User: A histidine in a serine-glycine-histidine stretch marks the site on this bacterial PAP2 family phosphatase. How does a minibinder approach it?

Target: MWYSTPSREEKVARLFSDGLGPVVAGSLGYLALSGKDGRDAAFDGAKALVVQGVVVTGIKKLIPIRRPYPNDYKFGTFPSGHTSTAFTMAGILGAAKPGAKTPAYVVASLVGWSRVKVRAHRWQDVAAGAVVGIVVANQFKPEKEVRGPFARLNLRF

Starting binder: GFDLDDPEDRRFLRALDLTTQLLHVQFILDDFDFEDAPGAESPEEAEAIYDAYVAELLDLAPQTTAVDAQ

Here is the predicted structure of the unmutated complex.
């Protein structure tokens, strides 16, 4: 009963959902290799990712809201952990690299969309995950921009 | 890069590794069918693994009450 033949949209959605882990690891690694300020930003990002994970996992356990179609009720659908992770990373990366801010949030939004499209979450799960990620990232975001290999592109906001 | 003789670099790399493992368990829980996931055999086991990773990360970094940030 799952989508019997994935549409083009479903294939794209799976890419964003399945690609999130590697993209987060790559983003942290990129920051970590970008000098002292980059290492500080990567560490801020790691702390934020831990905190959002604790928040999301705790809510899922304490408030087990049913998924759009029930296949496992032991852990709830609310809030979306993929979405929270994506928005946390986007907030950290966007503060560290302001030129990446808009693309990072676009990608995070597509991750959220992908969770609804593959029917893992409802829209309120995604919205709550985004809020958690934004709030947590704001608590840990670096104060300084990180200058990296794109120095000739100039920073902008 | 990183210098493995530098304790700050070792602490940083361990924190990244544990963060990656924590996210892996979070995604298993978020994907909803943890009983088919290779990391845990029950909700209690998945939560215990998650809590163990969090605890180890806290031991690597100073807690809000710790003062050994020297």
């Amino acid at each position: 009963m799952w989508y019997s033949t994935p549409s083009r949209e479903e294939k794209v959605a799976r890419l964003f959902s399945d690609g999130l882990g590697p993209v987060v690891a790559g983003s942290l690694g990129y920051l970590a290799l970008s000098g002292k300020d980059g290492r500080d930003a990567a560490f801020d990002g790691a702390k934020a990712l831990v905190v959002q994970g604790v928040v999301v996992t705790g809510i899922k356990k304490l408030i087990p809201i049913r998924r759009p179609y029930p296949n496992d009720y032991k852990f709830g659908t609310f809030p979306s952990g993929h979405t929270s992770t994506a928005f946390t990373m986007a907030g950290i990366l966007g503060a560290a690299k302001p030129g990446a801010k808009t693309p990072a949030y676009v990608v995070a939004s597509l991750v959220g969309w992908s969770r609804v499209k593959v029917r893992a979450h409802r829209w309120q799960d995604v919205a709550a995950g985004a809020v958690v990620g934004i709030v947590v990232a704001n608590q840990f975001k670096p104060e300084k921009e990180v200058r990296g290999p794109f120095a000739r592109l100039n920073l902008r906001f | 890069g990183f210098d493995l003789d530098d304790p700050e670099d070792r602490r940083f790399l361990r924190a990244l590794d544990l963060t990656t493992q924590l996210l892996h368990v979070q995604f298993i829980l978020d994907d909803f069918d943890f009983e088919d996931a290779p990391g845990a055999e029950s909700p209690e086991e998945a939560e215990a693994i998650y809590d163990a990773y969090v605890a180890e990360l806290l031991d690597l970094a100073p807690q809000t009450t710790a003062v050994d940030a020297q």

Advisor: The binder's first helix places D30 against that histidine, target H82, while its second helix lies along target V50 to K61. All structures and changes in binding here are predictions, not measurements.

User: What about D30T/F34D? Binder D30 forms salt bridges with target K60 and R115 and hydrogen bonds with H82 and H121. Binder F34 rests on target K74.

Advisor: The calculation disfavors this candidate, and no reliable pose emerges. Threonine probably cannot replace a carboxylate in such a positive pocket, though F34D may contribute.

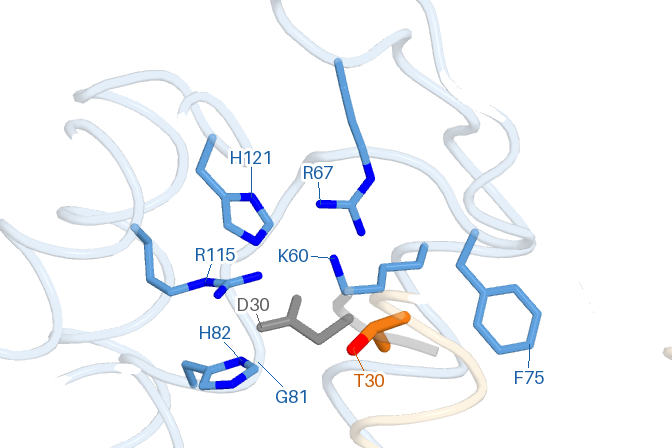
D30T near target K60, H82 and R115, with the old side chain gray, the new orange and target residues blue. Throughout, dashed lines are the polar contacts of just the one model drawn; a bond that most other predictions lack is treated as absent in the text.

User: And L23Y/Q26N? L23 touches target L49, and Q26 hydrogen-bonds to target Q52 and T85.

Advisor: It is expected to be a weaker binder, with uncertain placement. Tyrosine may crowd the interface, or asparagine may fall short of glutamine's partners.

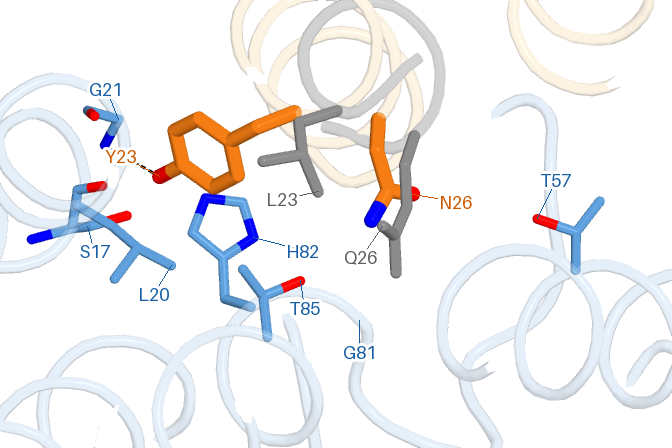
L23Y/Q26N near target L20, H82 and T85.

User: D31Q/Y50N? D31 pairs with target R115, while Y50 lies on target G53 and T57 and hydrogen-bonds to nearby backbone.

Advisor: This is computed to be very unfavorable. The pose is unresolved, but losing both a charge pair and a broad ring could explain it.

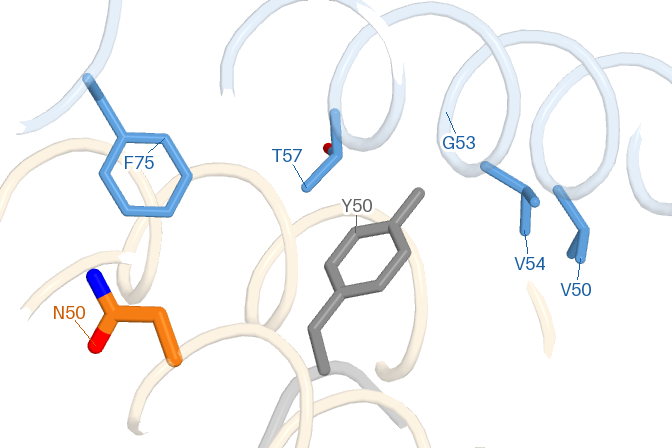
Y50N near target G53, V54 and T57.

User: R14E/L58F changes two residues with no steady target contact. What happens?

Advisor: It is strongly favored by the calculation and becomes the baseline. The pose shifts: F58 covers target V54 and T57, and binder Y50 meets target F75. E14 makes no steady contact, so added hydrophobic packing is the likelier cause, although neither replacement appears alone.

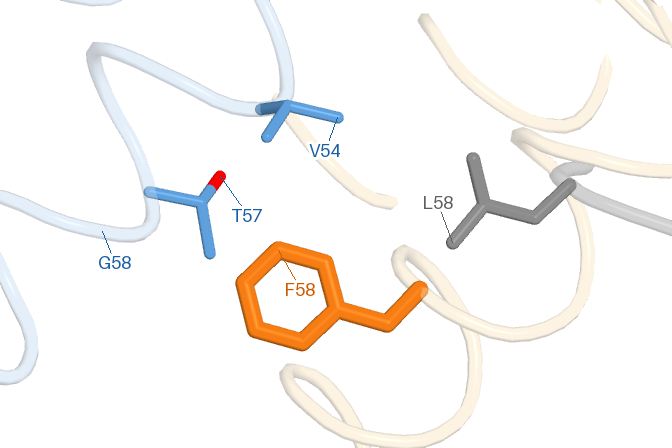
L58F beside target V54, T57 and G58.

User: From there, R11Q/E35D? R11 leans on target F43, and E35 has no lasting partner.

Advisor: A much weaker binder is expected. Neither new residue holds a contact, and binder D31 comes near target D18. Lost packing on F43 and like-charge repulsion may both matter.

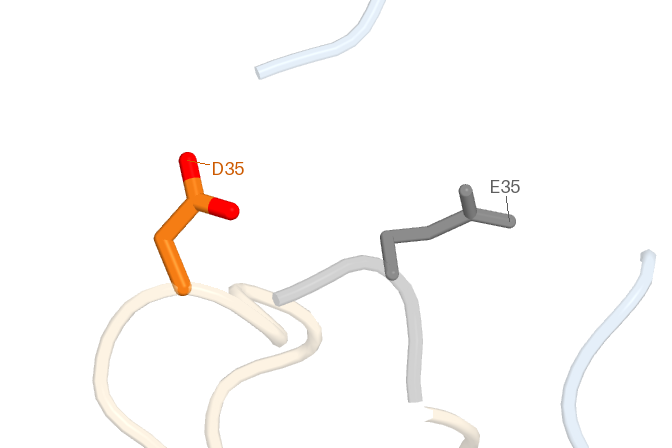
E35D, with no target residue close enough to draw.

User: E35A/D68N? Besides changing the free E35, it replaces D68, which touches target F43 and forms a salt bridge with target K47.

Advisor: The calculation strongly disfavors it and finds no dependable pose. Asparagine perhaps gives up the charge pair without adding hydrophobic surface, but E35A could also be responsible.

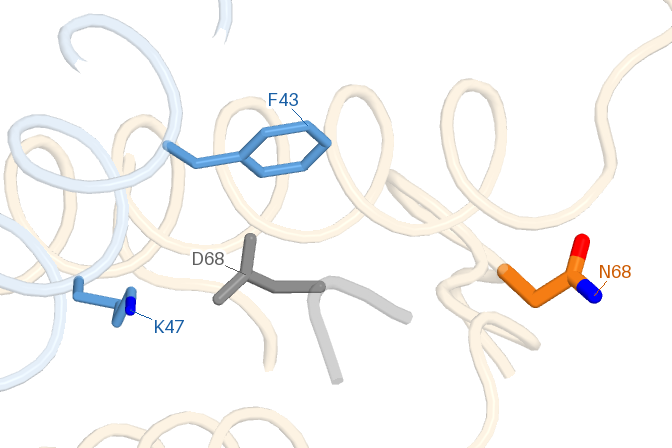
D68N beside target F43 and K47.

User: E8R/D51R? E8 grazes target R39, and D51 pairs with target K61.

Advisor: The computed effect is very unfavorable. With no trustworthy pose, repulsion between the new arginines and those positive residues is only a plausible explanation.

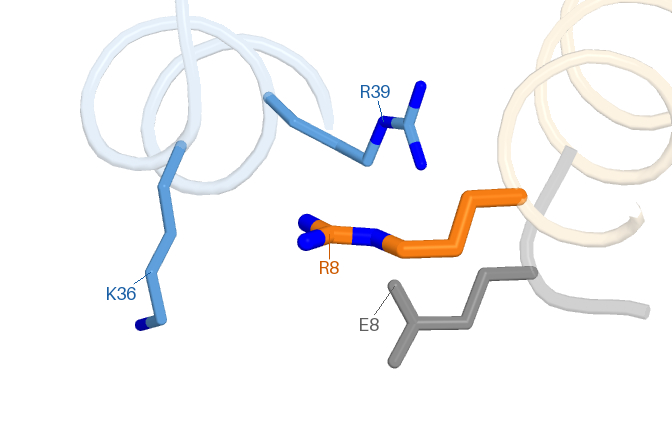
E8R near target K36 and R39.

User: L22I/L29R? L22 sits on target V50, and L29 brushes target T57 and G76.

Advisor: This is expected to bind far more weakly, and its position is unclear. Isoleucine's branching may fit poorly, or arginine may be unwelcome near the positive pocket.

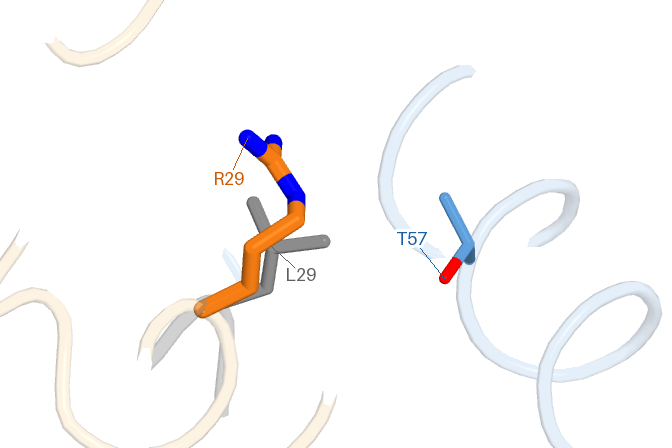
L29R beside target T57.

User: E35M/E47W? E35 is unengaged, while E47 forms a salt bridge with target R66.

Advisor: It is heavily disfavored by the calculation. W47 spreads over target K60, K61, P64 and F75, but the pose moves, and binder Y50, V54 and L57 lose contacts. The large ring may displace the second helix.

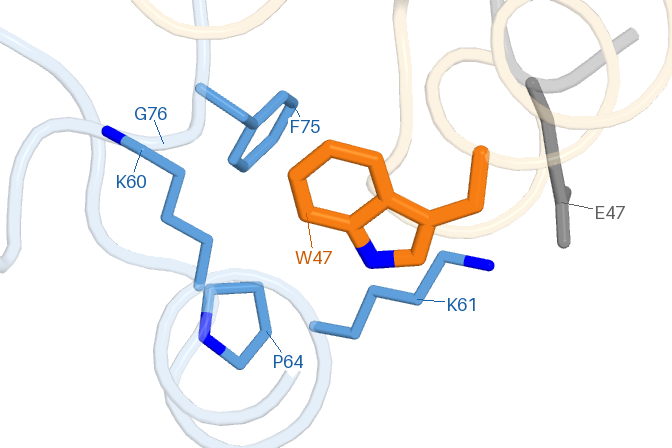
E47W among target K60, K61, P64 and F75.

User: F32M/L57Y? F32 has no steady contact now, and L57 touches target V54 and T57.

Advisor: Predicted binding is essentially unchanged, so the baseline stays. M32 remains free, while Y57 keeps leucine's partners and hydrogen-bonds to the backbone of target V50 and V54. Those bonds may merely repay the cost of burying a hydroxyl.

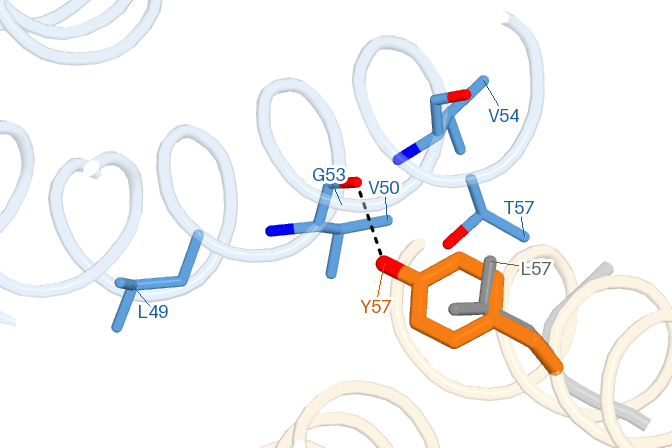
L57Y beside target V50, G53, V54 and T57.

User: F27N/D33W? F27 nestles against target L20, H82 and T85, whereas D33 has no regular partner.

Advisor: This is computed to be highly unfavorable, with no convincing pose. Removing the ring beside H82 probably leaves a gap, though the tryptophan may also interfere.

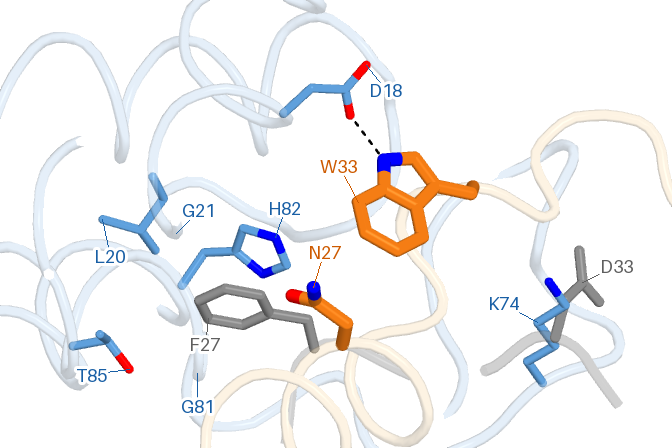
F27N/D33W with target L20, K74, H82 and T85.

User: G1W/Q26Y? G1 skims target L33, and Q26 still bonds to target Q52 and T85.

Advisor: The expectation is a weaker binder. W1 adds little. Y26 keeps the Q52 bond and reaches target G81, but loses the T85 bond, and binder L23 leaves T85 too. Glutamine seems better sized than tyrosine or asparagine.

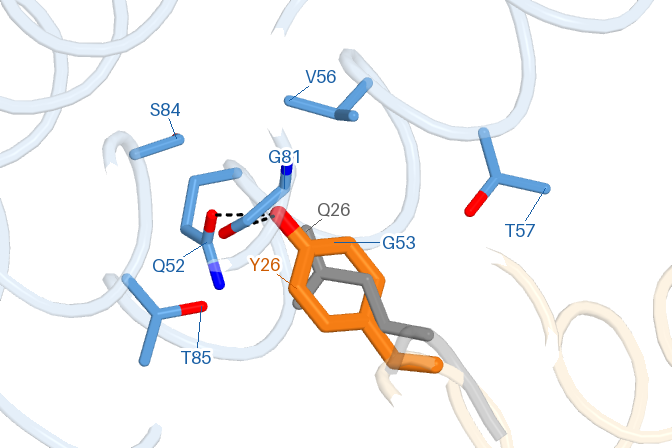
Q26Y among target Q52, G81 and T85.

User: R11E/D51L? These residues contact target F43 and K61, respectively.

Advisor: The candidate is strongly disfavored by the calculation and has no settled pose. Both positions have figured in earlier losses, so either the arginine's packing or the aspartate's charge could be what is missed.

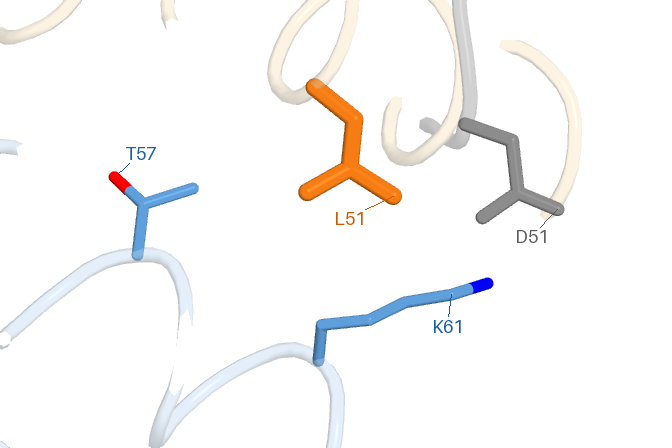
D51L near target T57 and K61.

User: D9W/E47W? D9 forms a salt bridge with target R39, as E47 does with target R66.

Advisor: Much weaker binding is expected. W9 touches target L33, and W47 again settles on target K60, K61 and F75 as the pose shifts. The recurring loss of binder Y50 and V54 contacts suggests that W47 is disruptive.

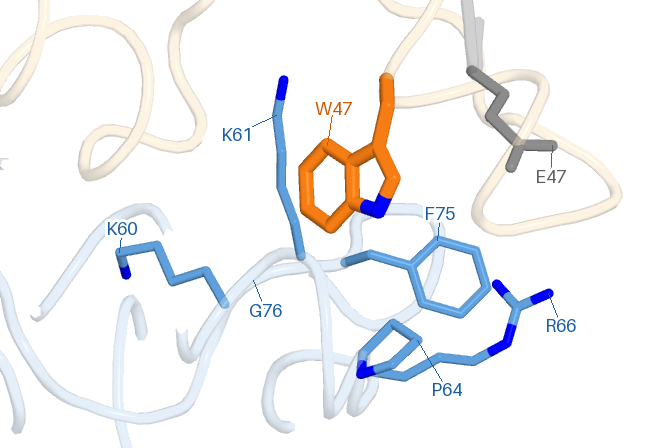
E47W near target K60, K61, R66 and F75.

User: L16V/F32M? L16 rests on target L28, and F32 is free.

Advisor: It is computed to be very unfavorable, without a credible pose. F32M was tolerated alongside L57Y, so suspicion falls on valine, which is shorter than leucine and less suited to a helix.

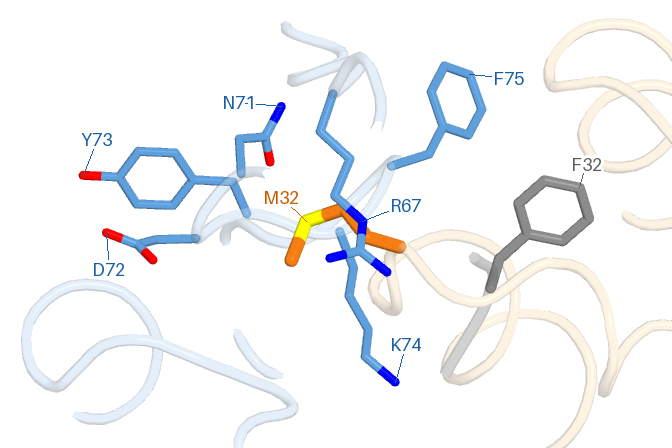
F32M near target R67, Y73 and F75.

User: T19V/D68L? T19 touches target L49, while D68 contacts target F43 and K47.

Advisor: The calculation favors it, and it becomes the baseline. V19 packs against target A46 and L49, and L68 against target F43, A46 and K47. Nonpolar side chains appear to suit this patch even without the salt bridge, though their separate shares are unknown.

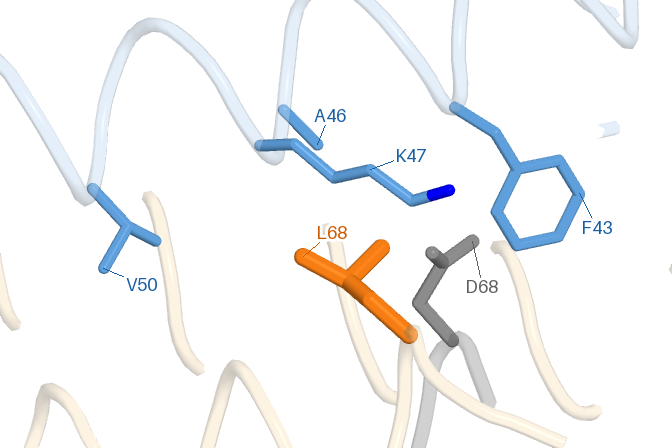
D68L beside target F43, A46, K47 and V50.

User: F32I/E47Q? In this baseline, F32 just reaches target R67, and E47 has no steady partner.

Advisor: The calculation finds little difference, so the baseline stands. The backbone of I32 hydrogen-bonds to target R67 and Q47 grazes target K74 and F75, but binder D51 loses its bridge to target K61. These changes may cancel.

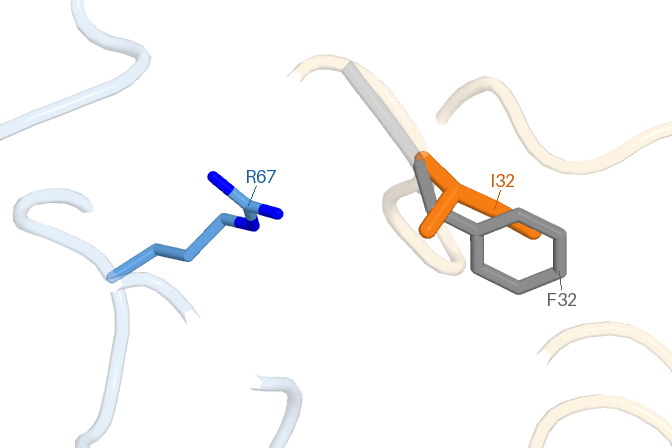
F32I beside target R67.

User: Which design is best overall, and what does this target want?

Advisor: The best carries R14E/T19V/L58F/D68L. It is expected to be a much stronger binder than the start, and its interface is modelled with confidence.

Final binder: GFDLDDPEDRRFLEALDLVTQLLHVQFILDDFDFEDAPGAESPEEAEAIYDAYVAELFDLAPQTTAVLAQ

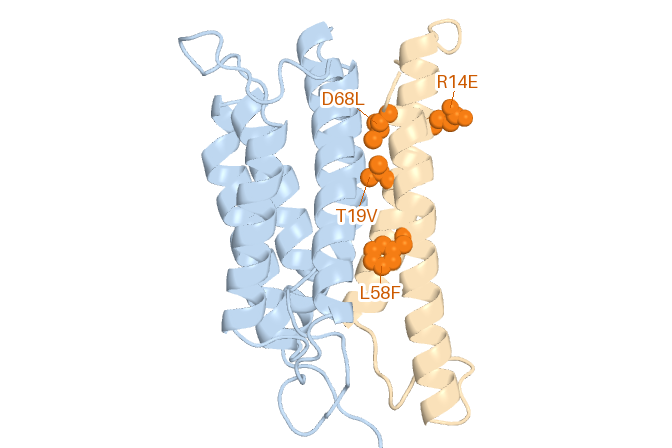
The final complex, with the target pale blue, the binder pale orange and changed side chains as orange spheres.

The predictions favor a polar anchor flanked by hydrophobic packing, though paired replacements leave individual contributions uncertain. At the anchor, they favor binder D30 against target K60, H82, R115 and H121, supported by acidic D31, the amide of Q26 and the ring of F27. Binder D9 and D51 complement target R39 and K61, while R11 covers target F43.

Along the target's helices, they favor nonpolar side chains at binder positions 12, 16, 19, 22, 23 and 68, with aromatic rings at 50 and 58. Positions 32 and 57 tolerate some variation. They argue against removing the anchor's charges, shortening packed side chains, putting arginine near the target's positive residues, and adding bulky rings at binder positions 26 or 47.